# Shaping a nanobody against a DUF3168 protein

The target is a DUF3168 domain-containing protein from Bacteroidaceae, or possibly one domain of it. The binder is a 112-residue nanobody. Nothing here is tested in an assay: every structure and every effect on binding is a model's prediction.

Target sequence: MNSTLKVFQFIKETLLGNEAISNKVAQHVFPISVLREVPLPYIIYNPSYTGKDDSKDGIFERSVTIDFYAFSDNMDGAIELISEIEKAFSNIEGTEYFPVSDSETESWSFSEEDKVYGGIITINLKTD

Starting nanobody: EVQLVESGGGLVQAGGSLRLSCVASGITLSRIIMAWYRQPPGNERDWVATIIFRNTYYADSVKGRFTVSRDNAKNTLYLQMNSLEPEDTATYYCWDQYYNIWGQGTLVTVSS

The site combines strands and loops. The target's strands present aromatic residues such as Tyr69, Phe71, Trp108 and Phe110 alongside the acidic Asp67 and Glu106. Its loops supply the hydrophobic Ile32 and Leu35, plus Arg36, Glu37 and Asp114.

Each candidate is made from the running best and compared with it. Numbering is sequential along each chain, rather than following an antibody scheme.

## 1. Changes across the binding loops

The binder's Ile33 (CDR1) changes to Tyr, Thr50 and Phe53 (CDR2) to Tyr and His, and Tyr98 (CDR3) to Ala. On the target, Ile33 touches Phe71, Thr50 touches Ile32, Phe53 meets Phe71 and Ser109, and Tyr98 meets Asp114 and Val116.

The candidate is predicted to bind far worse. No reliable pose emerges, and no single change can be blamed.

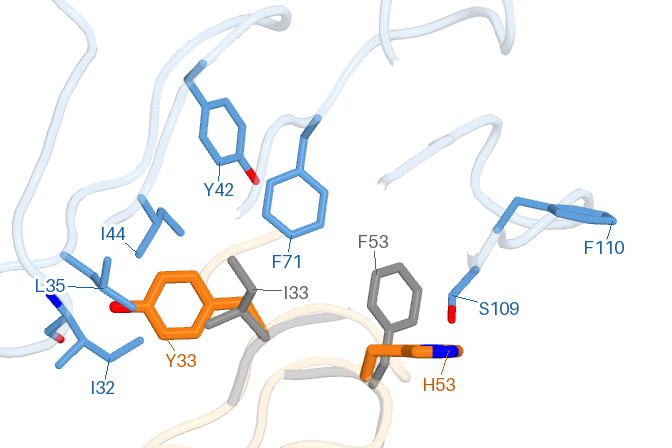
Phe53 to His and Ile33 to Tyr, laid onto the earlier pose, with old side chains gray, new ones orange and target residues, including Ile44, Phe71 and Ser109, blue. Dashes in these pictures mark polar contacts in a single prediction; the description keeps to bonds found in a majority of the models.

## 2. Tyr57 to Leu

The binder's Tyr57, in CDR2, rests against target Ile32, Asn46 and Tyr69 and hydrogen bonds to Asp67 and Tyr69.

With leucine, the modelled interface deteriorates sharply, and the binder cannot be placed with confidence. Leucine is hydrophobic but has neither a flat ring nor a hydroxyl, so the loss may involve both shape and hydrogen bonding.

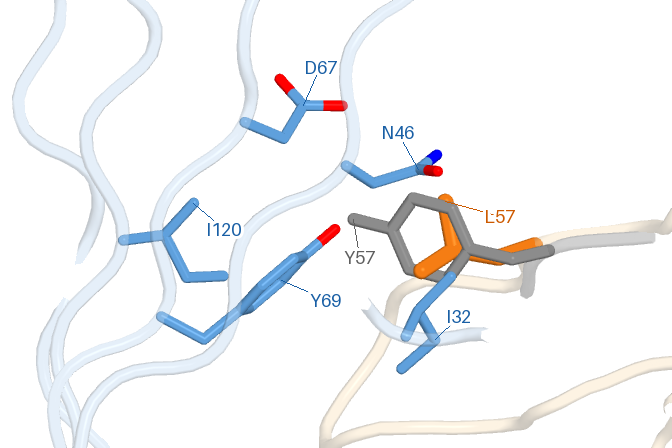
Tyr57 to Leu near target Ile32, Asn46, Asp67 and Tyr69.

## 3. Changes at 32, 33, 57 and 98

The binder's Ile32, which lies in CDR1 against target Phe71, Ser111 and Val116, changes to Val. With it come Ile33 to Trp beside target Phe71, Tyr57 to Ala beside Asp67 and Tyr69, and Tyr98 to Phe beside Asp114.

The candidate ranks far lower, with no dependable pose. Removing Tyr57 could be enough to explain this, though the other changes may contribute.

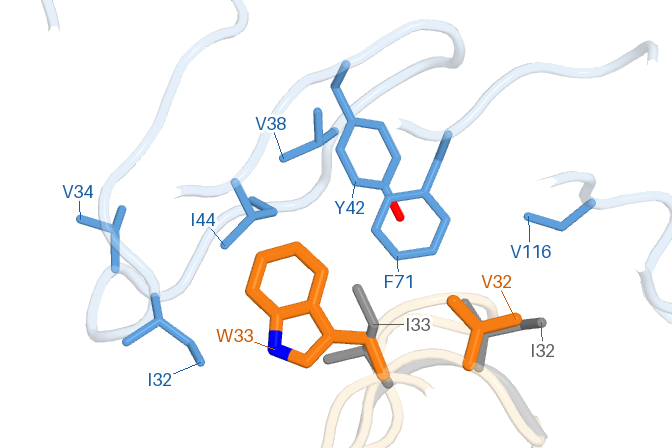
Ile33 to Trp and Ile32 to Val near target Tyr42, Ile44, Phe71 and Val116.

## 4. Ile33 to Ser

A small polar residue replaces the binder's Ile33, which presses against the ring of target Phe71.

The modelled interaction gets weaker. Ser33 makes no lasting contact, and the binder's Gln97 loses its hydrogen bond to target Tyr42, although Tyr99 gains one to target Asp114. Serine probably offers too little nonpolar surface to cover the ring.

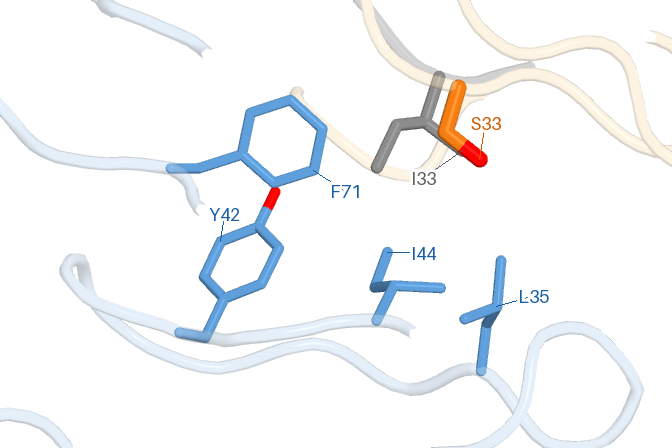
Ile33 to Ser near target Leu35, Tyr42, Ile44 and Phe71.

## 5. Gln97 to Gly

In CDR3, the binder's Gln97 lies against target Glu37 and hydrogen bonds to Tyr42 and the backbone of Arg36.

Changing it to glycine is predicted to diminish binding. Those contacts vanish, and the binder's Ile32 and Ile33 lose touch with target Val116 and Phe71, respectively. The missing side chain, or glycine's flexibility, may unsettle the neighboring loop.

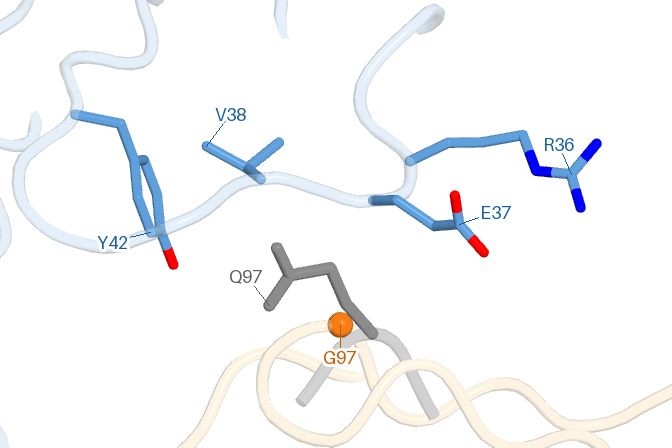
Gln97 to Gly near target Arg36, Glu37 and Tyr42.

## 6. Phe53 to Tyr

This change adds a hydroxyl to the binder's Phe53, which touches target Phe71 and Ser109.

The modelled interface improves, and this becomes the running best. Tyr53 keeps Ser109 but leans on target Trp108 instead of Phe71. A ring with a polar tip may better suit this spot, where aromatic and polar groups mix.

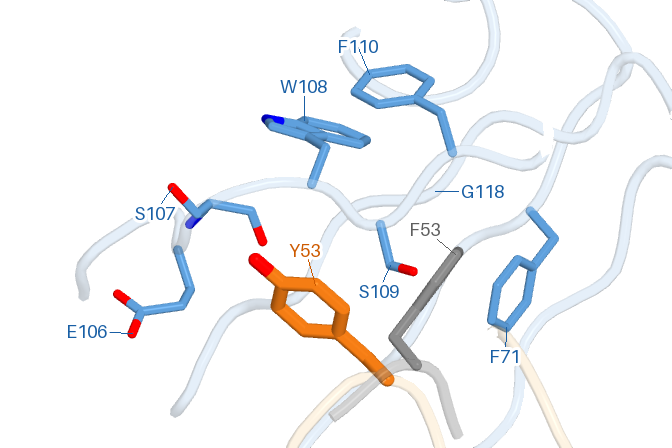
Phe53 to Tyr near target Phe71, Glu106, Trp108 and Ser109.

## 7. Thr50 to Leu

The binder's small Thr50 sits against target Ile32. Leucine is larger and more hydrophobic.

The candidate is predicted to bind much worse. Leu50 only grazes target Ile32 and Leu35, and the binder's Tyr57 no longer rests against target Asp67. The extra bulk probably disturbs a close fit, even though the neighbors are hydrophobic.

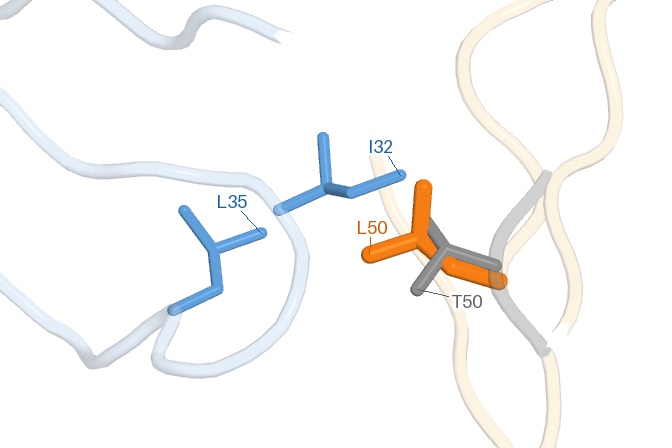
Thr50 to Leu near target Ile32 and Leu35.

## 8. Tyr98 to Arg

In the running best, the binder's Tyr98 touches and hydrogen bonds to target Asp114. Arginine puts a positive charge near that acid.

The candidate ranks about level, so tyrosine stays. Arg98 just brushes target Glu37 and Asp114, which suggests that tyrosine's contacts here are not essential.

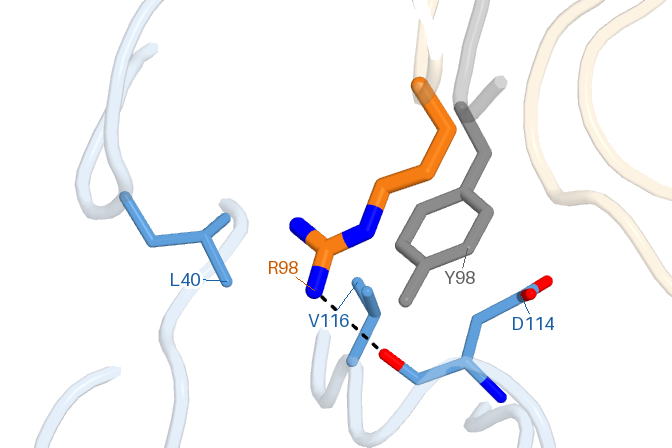
Tyr98 to Arg near target Leu40, Asp114 and Val116.

## 9. Tyr57 to Ile

Isoleucine replaces the binder's Tyr57, which now lies against target Ile32, Asn46, Asp67 and Tyr69 and still hydrogen bonds to Asp67 and Tyr69.

The modelled interaction gets much weaker, and the pose is uncertain. As with leucine, an aliphatic side chain seems a poor partner for this partly polar patch.

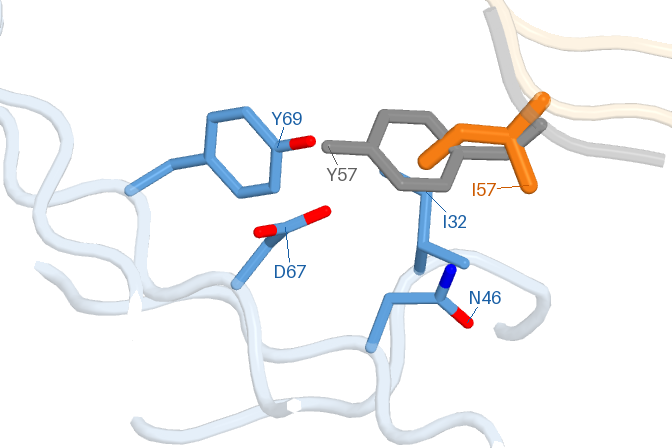
Tyr57 to Ile near target Ile32, Asn46, Asp67 and Tyr69.

## 10. Ile52 to Phe

The binder's Ile52, in CDR2, nestles among target Ile32, Tyr69 and Phe71. The change introduces an aromatic ring.

The candidate ranks much lower. The binder adopts a different pose, with Phe52 against target Phe71 and Val116. The ring is probably too large for the space that isoleucine fills.

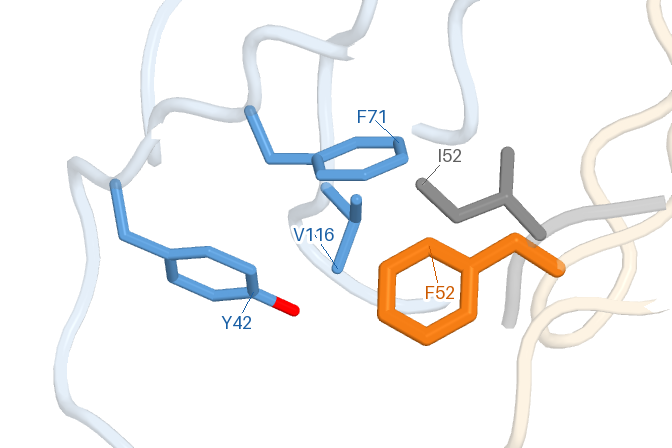
Ile52 to Phe, with the old binder laid onto the new pose, near target Tyr42, Phe71 and Val116.

## 11. Tyr57 to Trp

Tryptophan offers a larger ring system and a hydrogen bond donor in place of the binder's Tyr57, the partner of target Asp67 and Tyr69.

Binding is predicted to diminish greatly, and no convincing pose appears. Aromatic character alone seems insufficient, perhaps because tryptophan is wider and holds its donor in a different place.

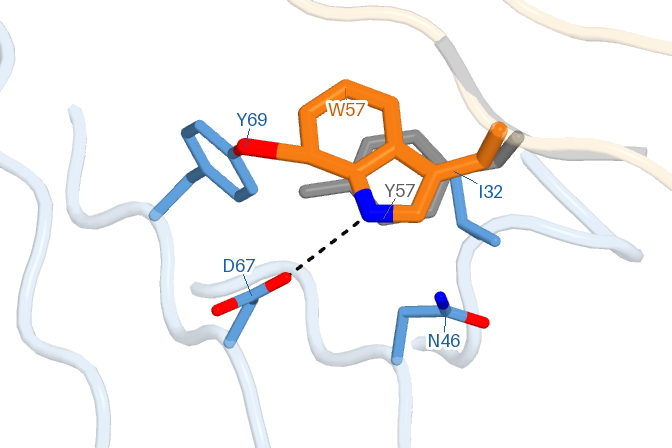
Tyr57 to Trp near target Ile32, Asn46, Asp67 and Tyr69.

## 12. Changes at 32, 50, 52 and 98

The binder's Ile32 changes to His, Thr50 to Arg, Ile52 to Pro and Tyr98 to Lys. The first three contact the hydrophobic surface that includes target Ile32, Phe71 and Val116, while Tyr98 meets Asp114.

The modelled interface deteriorates severely, leaving no trustworthy pose. Arginine could bury a charge and proline could distort CDR2, but their effects cannot be separated from the rest.

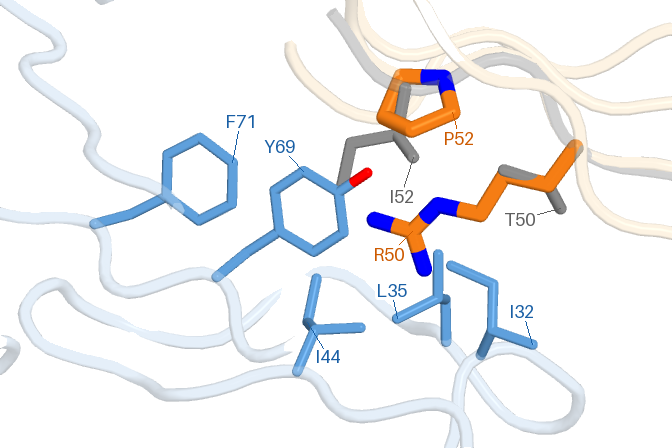
Thr50 to Arg and Ile52 to Pro, laid onto the earlier pose, near target Ile32, Leu35, Tyr69 and Phe71.

## 13. Tyr98 to Lys

Here lysine alone replaces the binder's Tyr98, which hydrogen bonds to target Asp114.

Predicted binding is essentially unchanged, and the running best stays. Lys98 touches target Asp114 and forms a salt bridge with it. The charge pair may merely make up for the lost tyrosine, since such pairs often add little when water competes for them.

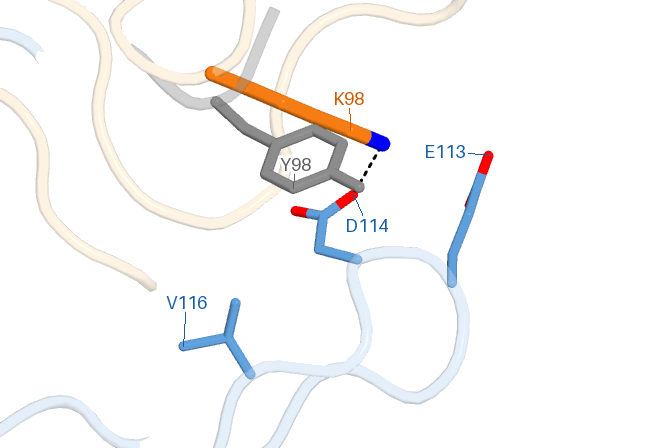
Tyr98 to Lys near target Glu113, Asp114 and Val116.

## 14. Tyr57 to Asn

A short amide, able to donate and accept hydrogen bonds, replaces the binder's Tyr57 opposite target Asp67 and Tyr69.

This candidate is predicted to bind far worse, and its placement is unresolved. Asparagine probably lacks both the reach and the packing surface of tyrosine.

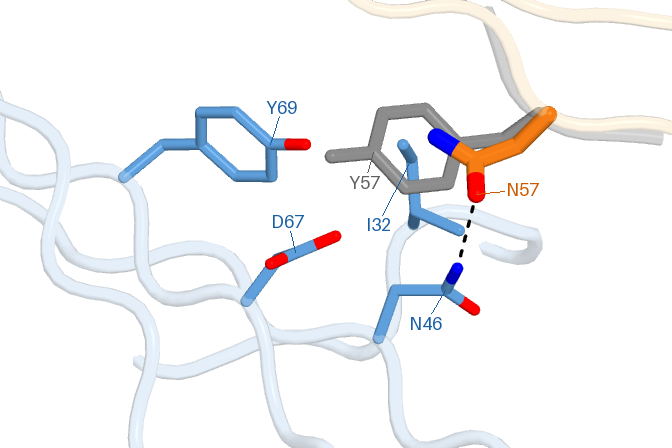
Tyr57 to Asn near target Ile32, Asn46, Asp67 and Tyr69.

## 15. Tyr57 to Leu alongside Tyr53

The binder's Tyr57, with its contacts to target Ile32, Asn46, Asp67 and Tyr69, again changes to Leu, this time with Tyr53 present.

The candidate ranks far lower and lacks a reliable pose. Taken together, the substitutions suggest that position 57 needs tyrosine's particular combination of ring, length and hydroxyl.

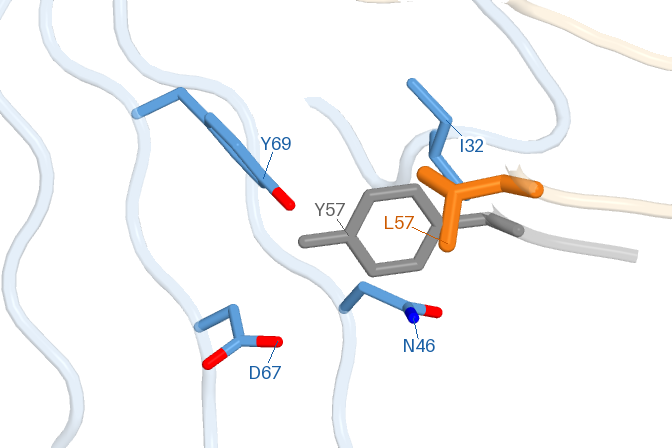
Tyr57 to Leu near target Ile32, Asn46, Asp67 and Tyr69.

## 16. Changes at 32, 95, 98 and 100

The binder's Ile32 changes to Thr and, in CDR3, Trp95 to Thr, Tyr98 to Leu and Asn100 to Ser. On the target, Ile32 touches Phe71, Ser111 and Val116, and Trp95 touches Leu35 and Arg36. Tyr98 and Asn100 hydrogen bond to target Asp114 and Glu37.

The set is predicted to boost binding and becomes the running best. Neither threonine keeps a steady contact, Ser100 only skims target Glu37, and Gln97 loses its bond to the target's Arg36 backbone. Meanwhile, Leu98 settles against target Phe110 and Val116, Tyr99 touches and hydrogen bonds to target Asp114, and framework Trp102 reaches target Leu35.

Smaller side chains may let CDR3 find a better fit, but no one change can take the credit.

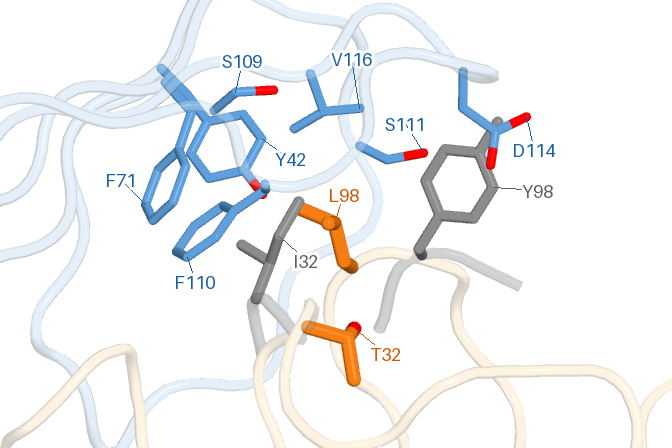
Tyr98 to Leu and Ile32 to Thr near target Phe71, Phe110, Asp114 and Val116.

## 17. Met34 to Val

The binder's Met34, in CDR1, has no consistent contact with the target.

With valine, the modelled interaction gets stronger, and the change is kept. Val34 makes no steady contact either, and the binder's Tyr99 loses its packing against target Asp114 while keeping the hydrogen bond. The contacts do not explain the gain, which may arise within the nanobody.

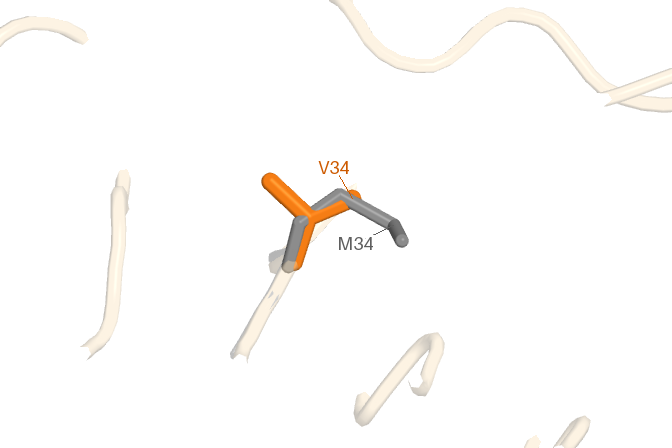
Met34 to Val, with no target residue close enough to be drawn.

## The resulting design

Candidate 17 is the overall best. It carries Ile32 to Thr, Met34 to Val, Phe53 to Tyr, Trp95 to Thr, Tyr98 to Leu and Asn100 to Ser. It ranks far higher than the start, and its interface is predicted with confidence.

Final nanobody: EVQLVESGGGLVQAGGSLRLSCVASGITLSRTIVAWYRQPPGNERDWVATIIYRNTYYADSVKGRFTVSRDNAKNTLYLQMNSLEPEDTATYYCTDQLYSIWGQGTLVTVSS

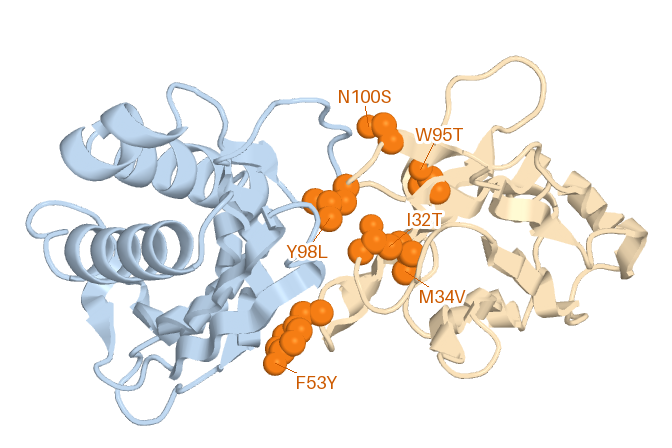
The whole final complex, with the target pale blue, the binder pale orange and side chains that differ from the start as orange spheres.

## What this target wants

Above all, the predictions favor tyrosine at binder position 57, hydrogen bonding to target Asp67 and Tyr69. Nearby, they favor a small Thr50 against target Ile32, and the branched, hydrophobic Ile33 and Ile52 against target Phe71. Tyrosine is preferred to phenylalanine at 53. In the final model it rests on target Trp108 and hydrogen bonds to Glu106, which also forms a salt bridge with the binder's Arg54.

CDR3 appears more adaptable. The favored arrangement, reached through combined changes, puts Leu98 on target Phe110 and Val116 and lets Tyr99 hydrogen bond to Asp114. Framework Tyr37, Trp47 and Trp102 cover the target loop from Ile32 to Leu35, though none is tested by substitution. Away from the contacts, valine is favored over methionine at binder position 34.

The predictions argue against replacing Tyr57, adding bulk at 50 or 52, and cutting Ile33 down to serine or Gln97 to glycine. A positive charge at 98 is tolerated but brings no predicted gain.